Antibody Fv variants against a 2Fe-2S iron-sulfur cluster binding domain-containing protein

Target, a 2Fe-2S iron-sulfur cluster binding domain-containing protein or one domain of it: MAESGKLHAASLAPSGRGFAAPAEQTLLLSALAAGIALPHACRNGTCRSCLRPLHEGAVTYRIEWPGLLPEERASGAWVLPCVAYPCSDVVLGD

Starting Fv: VH: QVQLVQSGAEVKKPGASVKVSCKAFGYTFTTRGIHWVRQAPGQGLEWVGWISPRDGVTNYAQKFQGRVTMTRDTSISTAYMELSRLRSDDTAVYYCARLTLWNEPEDIWGQGTMVTVSS VL: DIQMTQSPSSVSASVGDRVTIACRASESIDLHLNWYQQRPGKAPQLLIYAASSLGSGVPSRFSGSGSGTDFTLTINSLQPEDFATYYCQQSFRYPWTFGGGTKLEIK

Computed backbone of the complex, before any changes:
């Protein structure tokens, strides 16, 4: 129960809507668990339907090839919530 | 050491504008949002708004919409809040802060900037 | 907007007393409730986050409880340094909002 995963908070901006975001769960699943709809289709990170700004914080990916362009990944300013795990509290674009 | 250092006190006339600065030290400025909170003398805390230093996206409390503009300059790790068309009831201490959402046991507040609006 | 109602607005107490401060949100905010302490002339400082988690360096005599709409801050054995103003604040959605404050005064 109180093991490896850290609990973070996530919110959407500019709307400001917040939700709980465990480190061991994707941001998409955390949003859905809170009743917040985020666009998604493939849920495997390839279609980019969930692509949005990452306004604050950091994420990690547990798949080798998330559907980010090299410059998007290098900048840290974009996120695919369907396959991204929070490393900190985060603020996502609406 | 992590800190936020604000510009000095201001005295303004009604109808003027004020721009308060907030310089960040000791952490990577673009990683966390800056919130602005004010407190009128003898009164409680009031959230003014938020800015993401990474991309400049903002959210303002409705009572300040149209009068407040929050900006930042990432090259000098500084956030700004400008409040226009000042009224006497804008007299307050204005704080910038890096506030916790959930899982951060420590917040960082600037020292506050007193803005006095008087004729 | 989510309105935060704090009670009482002030309380007079003695060192060693137990004090309880209530905060009510106008709609459910789950556990997204913070408590701040503000000493006179100083900036506010985080006391409790996520409804019940102690902020950094906060003594264990402070505790927070509640979820949804009803929250409580408890100080179990008041110390001289605890005489300050306390604010609750929701971080569930923008605009973030504070309670009206509770001034804790020495009797």
């Amino acid at each position: 129960m109180a093991e490896s995963g850290k609990l973070h908070a996530a919110s959407l901006a500019p709307s400001g809507r917040g939700f709980a975001a465990p480190a061991e769960q994707t941001l998409l699943l955390s949003a859905l668990a809170a009743g917040i709809a985020l666009p998604h289709a493939c849920r495997n990170g390839t279609c980019r339907s969930c692509l949005r700004p990452l306004h604050e914080g950091a994420v990690t990916y547990r798949i080798e090839w998330p559907g980010l362009l090299p410059e998007e990944r290098a900048s840290g300013a974009w996120v695919l919530p369907c396959v991204a795990y929070p490393c900190s509290d985060v603020v996502l674009g609406d | 050491q992590v800190q936020l250092v604000q510009s000095g006190a201001e005295v303004k006339k009604p109808g003027a504008s004020v721009k308060v600065s907030c310089k960040a030290f000791g952490y990577t400025f673009t990683t966390r949002g800056i919130h602005w909170v004010r407190q009128a003398p003898g009164q409680g805390l009031e959230w003014v708004g938020w800015i993401s230093p990474r991309d400049g996206v903002t959210n303002y409390a409705q009572k300040f919409q149209g009068r407040v503009t929050m900006t930042r300059d990432t090259s000098i790790s500084t956030a700004y809040m400008e409040l226009s068309r000042l009224r006497s009831d804008d007299t307050a201490v204005y704080y910038c802060a890096r506030l916790t959402l959930w899982n951060e046991p420590e917040d960082i507040w600037g020292q506050g900037t007193m803005v006095t609006v008087s004729s | 907007d989510i309105q935060m109602t704090q009670s009482p607005s002030s309380v007079s107490a003695s060192v060693g007393d137990r004090v309880t401060i209530a905060c009510r949100a106008s709609e459910s905010i789950d556990l997204h409730l913070n408590w701040y302490q503000q000493r006179p002339g100083k900036a506010p400082q985080l006391l409790i986050y996520a409804a019940s988690s102690l902020g950094s360096g906060v003594p264990s005599r402070f505790s927070g409880s509640g979820s949804g709409t009803d929250f409580t801050l408890t100080i179990n054995s008041l110390q001289p340094e605890d005489f300050a103003t306390y604010y609750c604040q929701q971080s569930f959605r923008y605009p973030w909002t504070f309670g009206g404050g509770t001034k804790l005064e020495i009797k």

The site comprised target residues Lys6 to Phe19, the Leu54 to Gly57 loop, Gly76, Ala77, Asp89 and Val91. Binder residues are marked HC (heavy chain) or LC (light chain), unmarked residues are the target's, and numbering is sequential along each chain. All structures and binding outcomes were computed predictions, not measurements.

(1) LC p.Tyr94Asn replaced a CDR-L3 tyrosine that lay against Ser15 and Gly16 and shared a backbone hydrogen bond with Gly16. Grafting it onto the starting Fv loosened the predicted grip. No reliable pose emerged, but the ring's packing on this loop may have mattered.

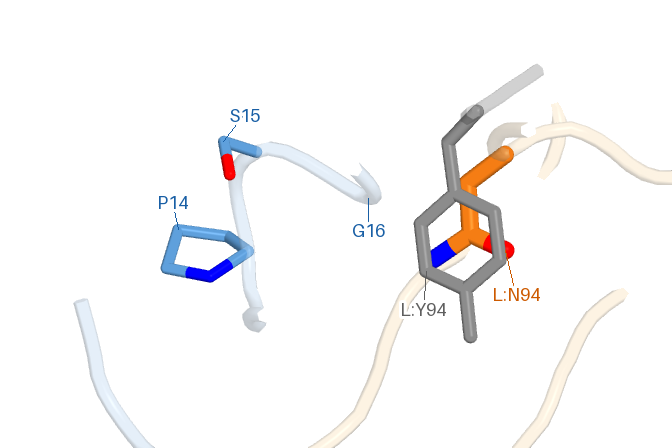
LC p.Tyr94Asn beside Pro14, Ser15 and Gly16, with the old side chain gray, the new one orange and target residues blue. The close-ups each come from a single predicted structure, whose polar contacts are dashed; the text counts only contacts that most of the models share.

(2) HC p.Asn103Ser + LC p.Arg93Asn changed a CDR-H3 asparagine that touched Lys6 and hydrogen-bonded to the Leu7 backbone, and a CDR-L3 arginine that grazed Gly16 and Arg17. The predicted affinity far exceeded that of the running best, and both mutations were kept. HC Ser103 hydrogen-bonded to His8 and Asp89, and LC Asn93 to the Arg17 backbone. These bonds, or less positive charge near Arg17, may have helped; neither mutation was tested alone.

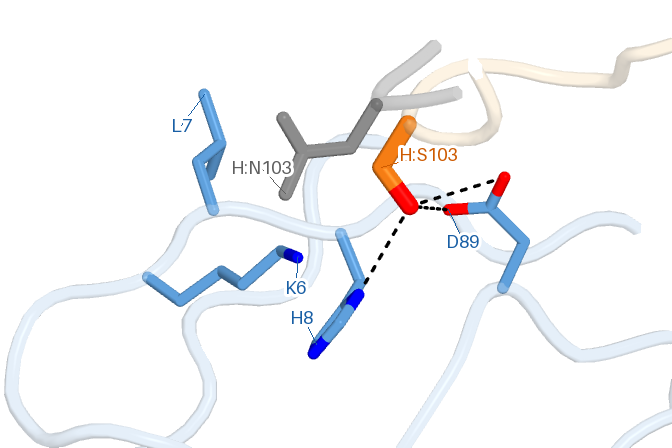
HC p.Asn103Ser with Lys6, Leu7, His8 and Asp89.

(3) HC p.Arg54Ser + LC p.Phe92Tyr altered a CDR-H2 arginine hydrogen-bonded to the backbones of Leu54, Gly57 and Gly76, and a CDR-L3 phenylalanine paired through its backbone with Gly18. This candidate was predicted to bind less strongly. LC Tyr92 preserved the pairing, whereas HC Ser54 only brushed Leu54 and His55, suggesting that serine was too short to replace the arginine's bonds.

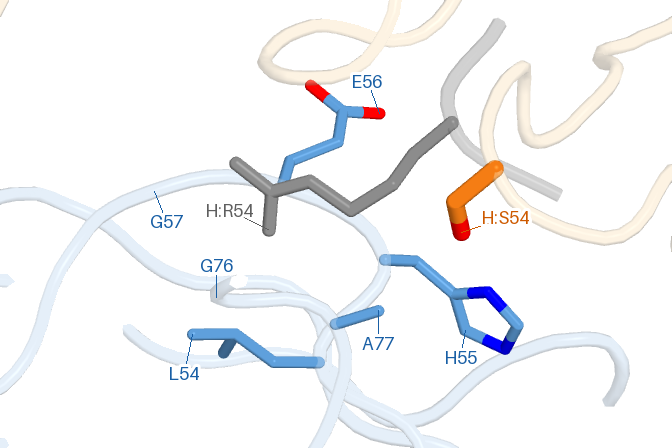
HC p.Arg54Ser with Leu54 to Gly57, Gly76 and Ala77.

(4) LC p.Phe92Gln changed only the residue paired with Gly18. It left the modelled hold about as it was and was not kept. Glutamine retained the pairing and added a hydrogen bond to the Gly18 backbone, so the main chain seemed to matter more here than the ring.

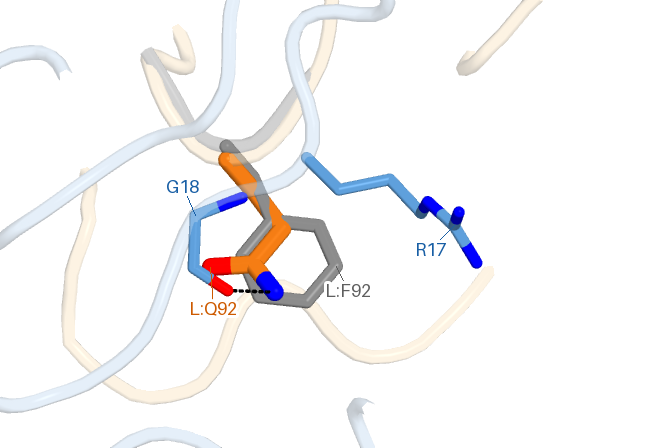
LC p.Phe92Gln with Arg17 and Gly18.

(5) HC p.Thr31Ile + HC p.Arg54Phe replaced a CDR-H1 threonine backbone-bonded to Gly57 and the arginine bridging Leu54, Gly57 and Gly76. The pair was predicted to make the Fv a far looser binder. Its placement was uncertain, though phenylalanine's inability to donate hydrogen bonds offered a plausible cause.

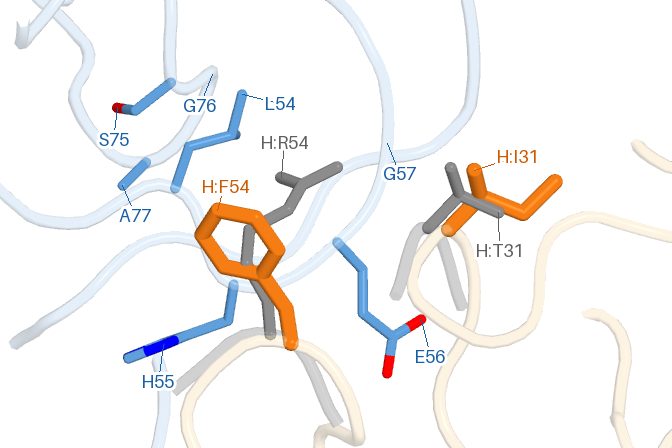
HC p.Thr31Ile + HC p.Arg54Phe with Leu54 to Gly57 and Ser75 to Ala77.

(6) HC p.Trp102Phe exchanged a CDR-H3 tryptophan that covered Leu7, His8 and Ala9 and hydrogen-bonded to the Leu7 backbone. Adding it to the running best greatly improved the predicted grip, and it was carried forward. Phenylalanine lost that bond but kept the packing and a backbone bond to Asp89, while HC Ser103 settled against His8. The smaller ring perhaps fitted the strand better, although the contacts did not explain so large a gain.

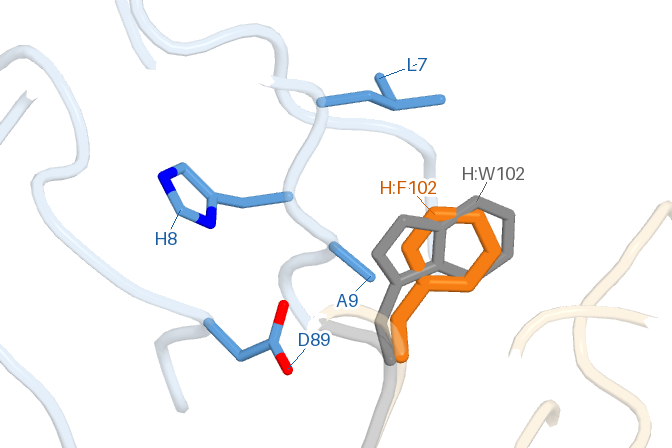
HC p.Trp102Phe with Leu7, His8, Ala9 and Asp89.

(7) HC p.Ser103Asn + LC p.Tyr94Phe changed the serine bonded to His8 and Asp89 and the tyrosine resting on Gly16. The computed affinity trailed that of the running best. HC Asn103 traded the serine's side-chain bonds for one to the Leu7 backbone, while LC Phe94 stayed on Gly16. That trade may have been unfavorable, but the missing tyrosine hydroxyl could also have contributed.

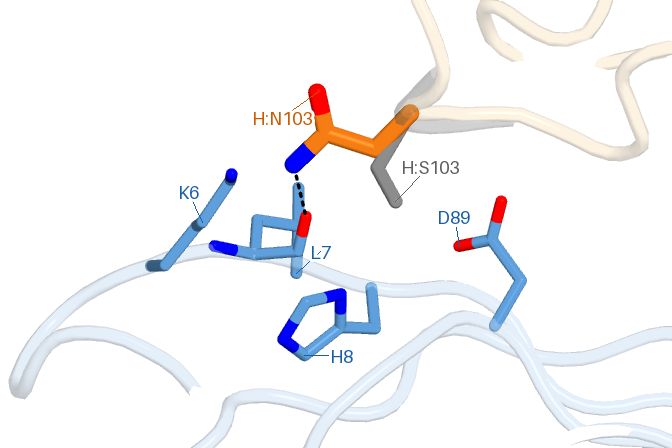
HC p.Ser103Asn with Lys6, Leu7, His8 and Asp89.

(8) LC p.Asn93Arg + LC p.Trp96Arg replaced the asparagine bonded to the Arg17 backbone and a CDR-L3 tryptophan without persistent target contact. The candidate was expected to bind less strongly. LC Arg93 lost the bond and sat near Arg17, where repulsion was plausible. LC Arg96 made no lasting contact either, so any effect it had was presumably indirect.

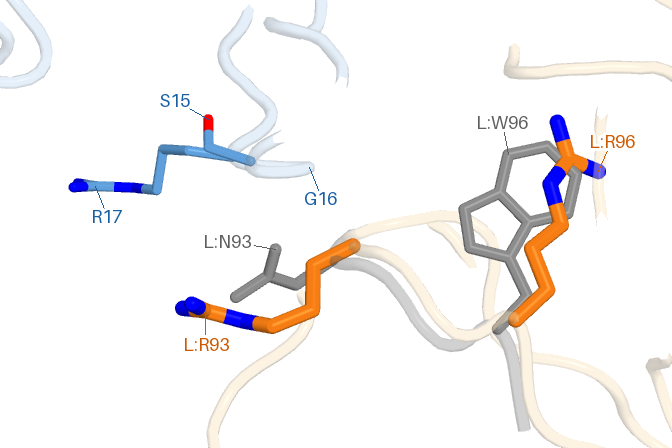
LC p.Asn93Arg + LC p.Trp96Arg with Ser15, Gly16 and Arg17.

(9) HC p.Leu101Arg + HC p.Glu104Asp altered a CDR-H3 leucine lying on Ala9 and Asp89, and a glutamate near the similarly charged Asp89. The pair left the predicted hold essentially unchanged and was dropped. HC Arg101 hydrogen-bonded to Ser11 and formed a salt bridge with Glu56, while HC Asp104 scarcely reached Asp89. The cost of desolvating arginine may have offset the new bonds.

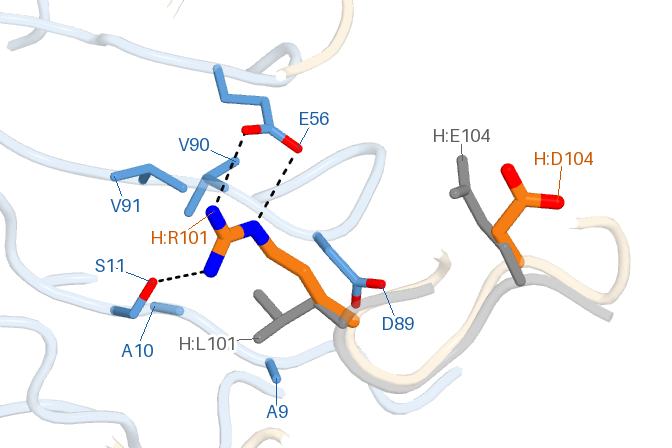
HC p.Leu101Arg + HC p.Glu104Asp with Ala9, Ser11, Glu56, Asp89 and Val91.

(10) HC p.Ser103Lys + LC p.Tyr94Glu put charges at the positions contacting His8 and Asp89, and Gly16, respectively. This was predicted to make the Fv a much looser binder. No dependable pose was obtained, so loss of the serine's bonds and the tyrosine's packing remained a tentative explanation.

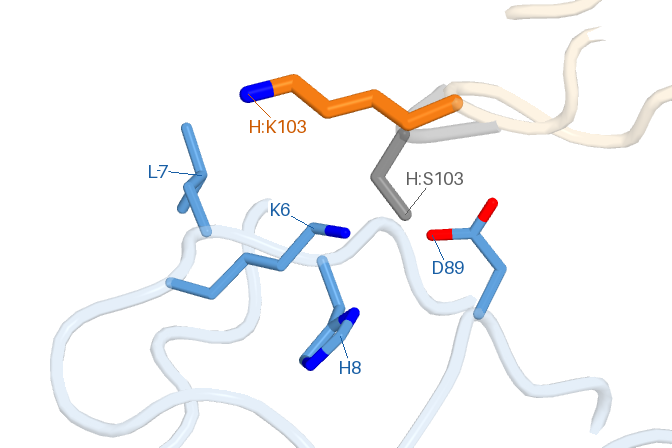
HC p.Ser103Lys with Lys6, Leu7, His8 and Asp89.

(11) HC p.Arg54Ser + LC p.Tyr94Glu replaced the arginine bonded to Leu54, Gly57 and Gly76 and the ring on Gly16. Grafting both onto the running best sharply loosened the modelled grip. The complex could not be placed reliably, but the result agreed with earlier losses involving either position.

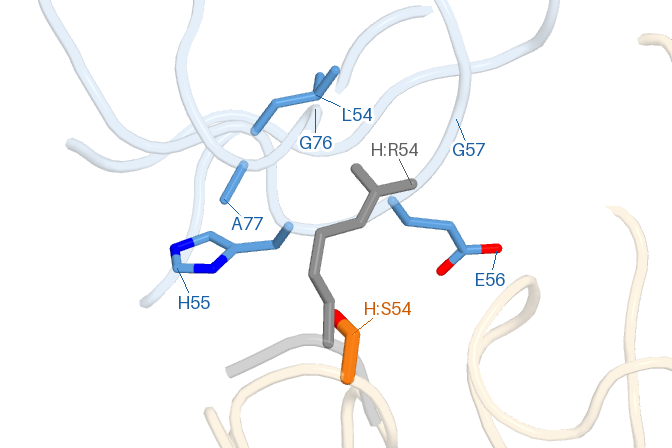
HC p.Arg54Ser with Leu54 to Gly57, Gly76 and Ala77.

(12) HC p.Gly33His + HC p.Asp55Ile changed a CDR-H1 glycine whose backbone bonded to Glu56 and a CDR-H2 aspartate hydrogen-bonded to His55. The expected affinity roughly equalled that of the running best, which stayed in place. HC His33 pressed against His55, Glu56 and Val91, and HC Ile55 against His55 and Ala77. HC Trp50 lost its packing on His55 and Val91 and its bond to Glu56, so gains and losses may have cancelled.

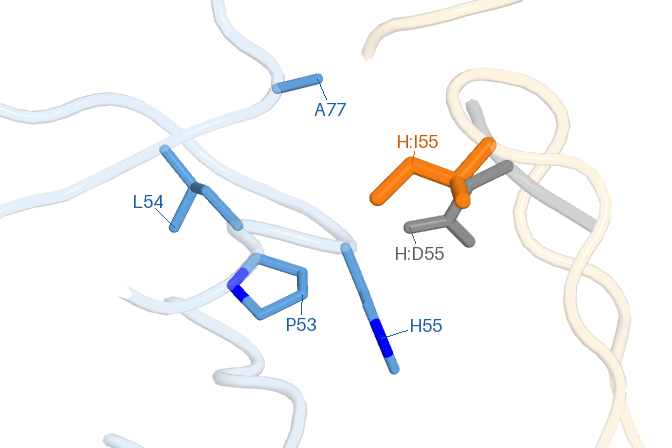
HC p.Asp55Ile with Pro53, Leu54, His55 and Ala77.

(13) HC p.Ser103His + LC p.His32Ile exchanged the serine bonded to His8 and Asp89 and a CDR-L1 histidine that skimmed Ala9 and Phe19. The candidate was predicted to bind far less strongly. HC His103 leaned on Lys6 without the serine's side-chain bonds, and LC Ile32 only grazed Ala9. Losing those bonds was again a possible cause.

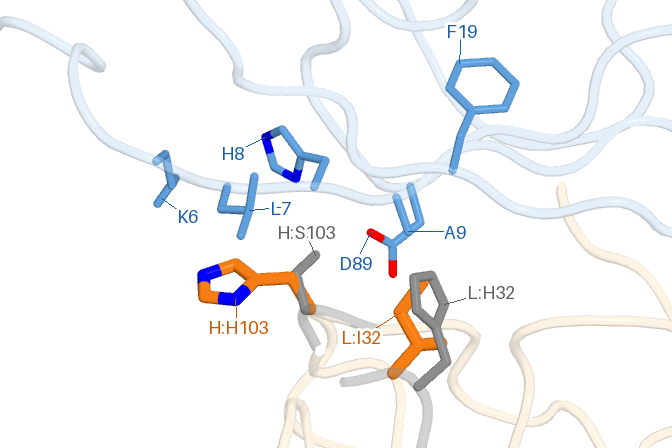
HC p.Ser103His + LC p.His32Ile with Lys6 to Ala9, Phe19 and Asp89.

(14) LC p.His32Lys + LC p.Tyr94Gly replaced the histidine near Ala9 and Phe19 and the tyrosine on Gly16. The pair left the computed hold much looser. LC Lys32 contacted Ala9 and bonded to the Phe19 backbone, but LC Gly94 offered Gly16 only a backbone bond, and LC Asn93 lost its bond to Arg17. Removing the ring may have unsettled this part of the interface.

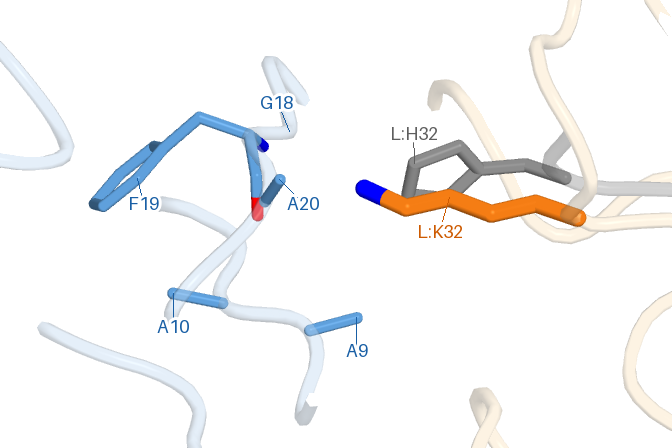
LC p.His32Lys with Ala9, Ala10 and Gly18 to Ala20.

(15) HC p.Val57Ala + LC p.His32Phe changed a CDR-H2 valine touching Pro14 and His55, and the histidine in light contact with Ala9 and Phe19. Together they were predicted to make the Fv a tighter binder, and both were kept. HC Ala57 retained only the His55 contact, while LC Phe32 lay across Ala9, Gly18 and Phe19. Fuller nonpolar packing was a plausible reason, although the two effects were not separated.

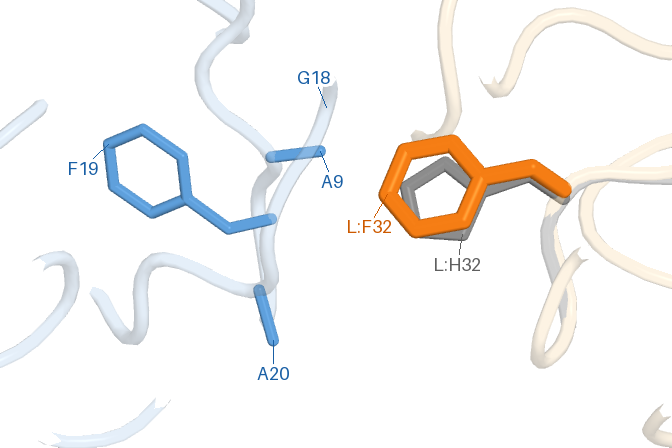
LC p.His32Phe with Ala9 and Gly18 to Ala20.

The best design overall carried HC p.Val57Ala + HC p.Trp102Phe + HC p.Asn103Ser + LC p.His32Phe + LC p.Arg93Asn. Its interface was modelled with confidence, and it was predicted to bind far more strongly than the starting Fv.

Final Fv: VH: QVQLVQSGAEVKKPGASVKVSCKAFGYTFTTRGIHWVRQAPGQGLEWVGWISPRDGATNYAQKFQGRVTMTRDTSISTAYMELSRLRSDDTAVYYCARLTLFSEPEDIWGQGTMVTVSS VL: DIQMTQSPSSVSASVGDRVTIACRASESIDLFLNWYQQRPGKAPQLLIYAASSLGSGVPSRFSGSGSGTDFTLTINSLQPEDFATYYCQQSFNYPWTFGGGTKLEIK

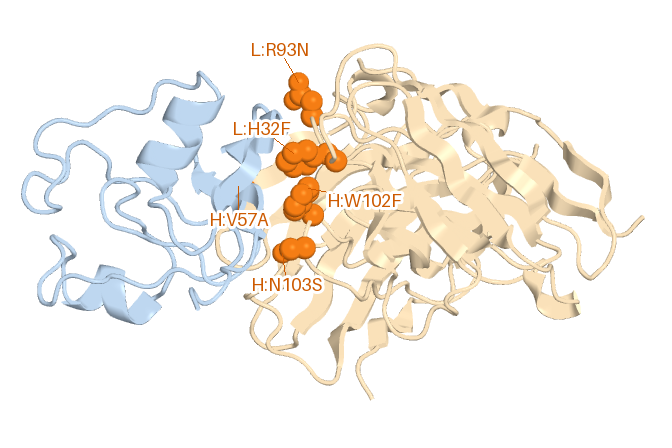
The final complex, with the target pale blue, the binder pale orange and side chains differing from the start as orange spheres.

Along the Leu7 to Ala9 strand, the predictions favored phenylalanine over tryptophan at HC 102, beside a small serine at HC 103 bonding to His8 and Asp89. At the Leu54 to Gly57 loop they favored the long hydrogen-bond donor HC Arg54, while HC Arg32 and HC Trp50 engaged Glu56. From Gly16 to Phe19 they favored aromatic LC Tyr94 and LC Phe32 with neutral, polar LC Asn93. LC 92 and HC 101 appeared more tolerant, and extra contacts alone did not ensure a gain. The predictions argued against larger residues at HC 103, replacing HC Arg54, removing the ring at LC 94 and placing positive charge near Arg17, although most of these preferences rested on paired mutations.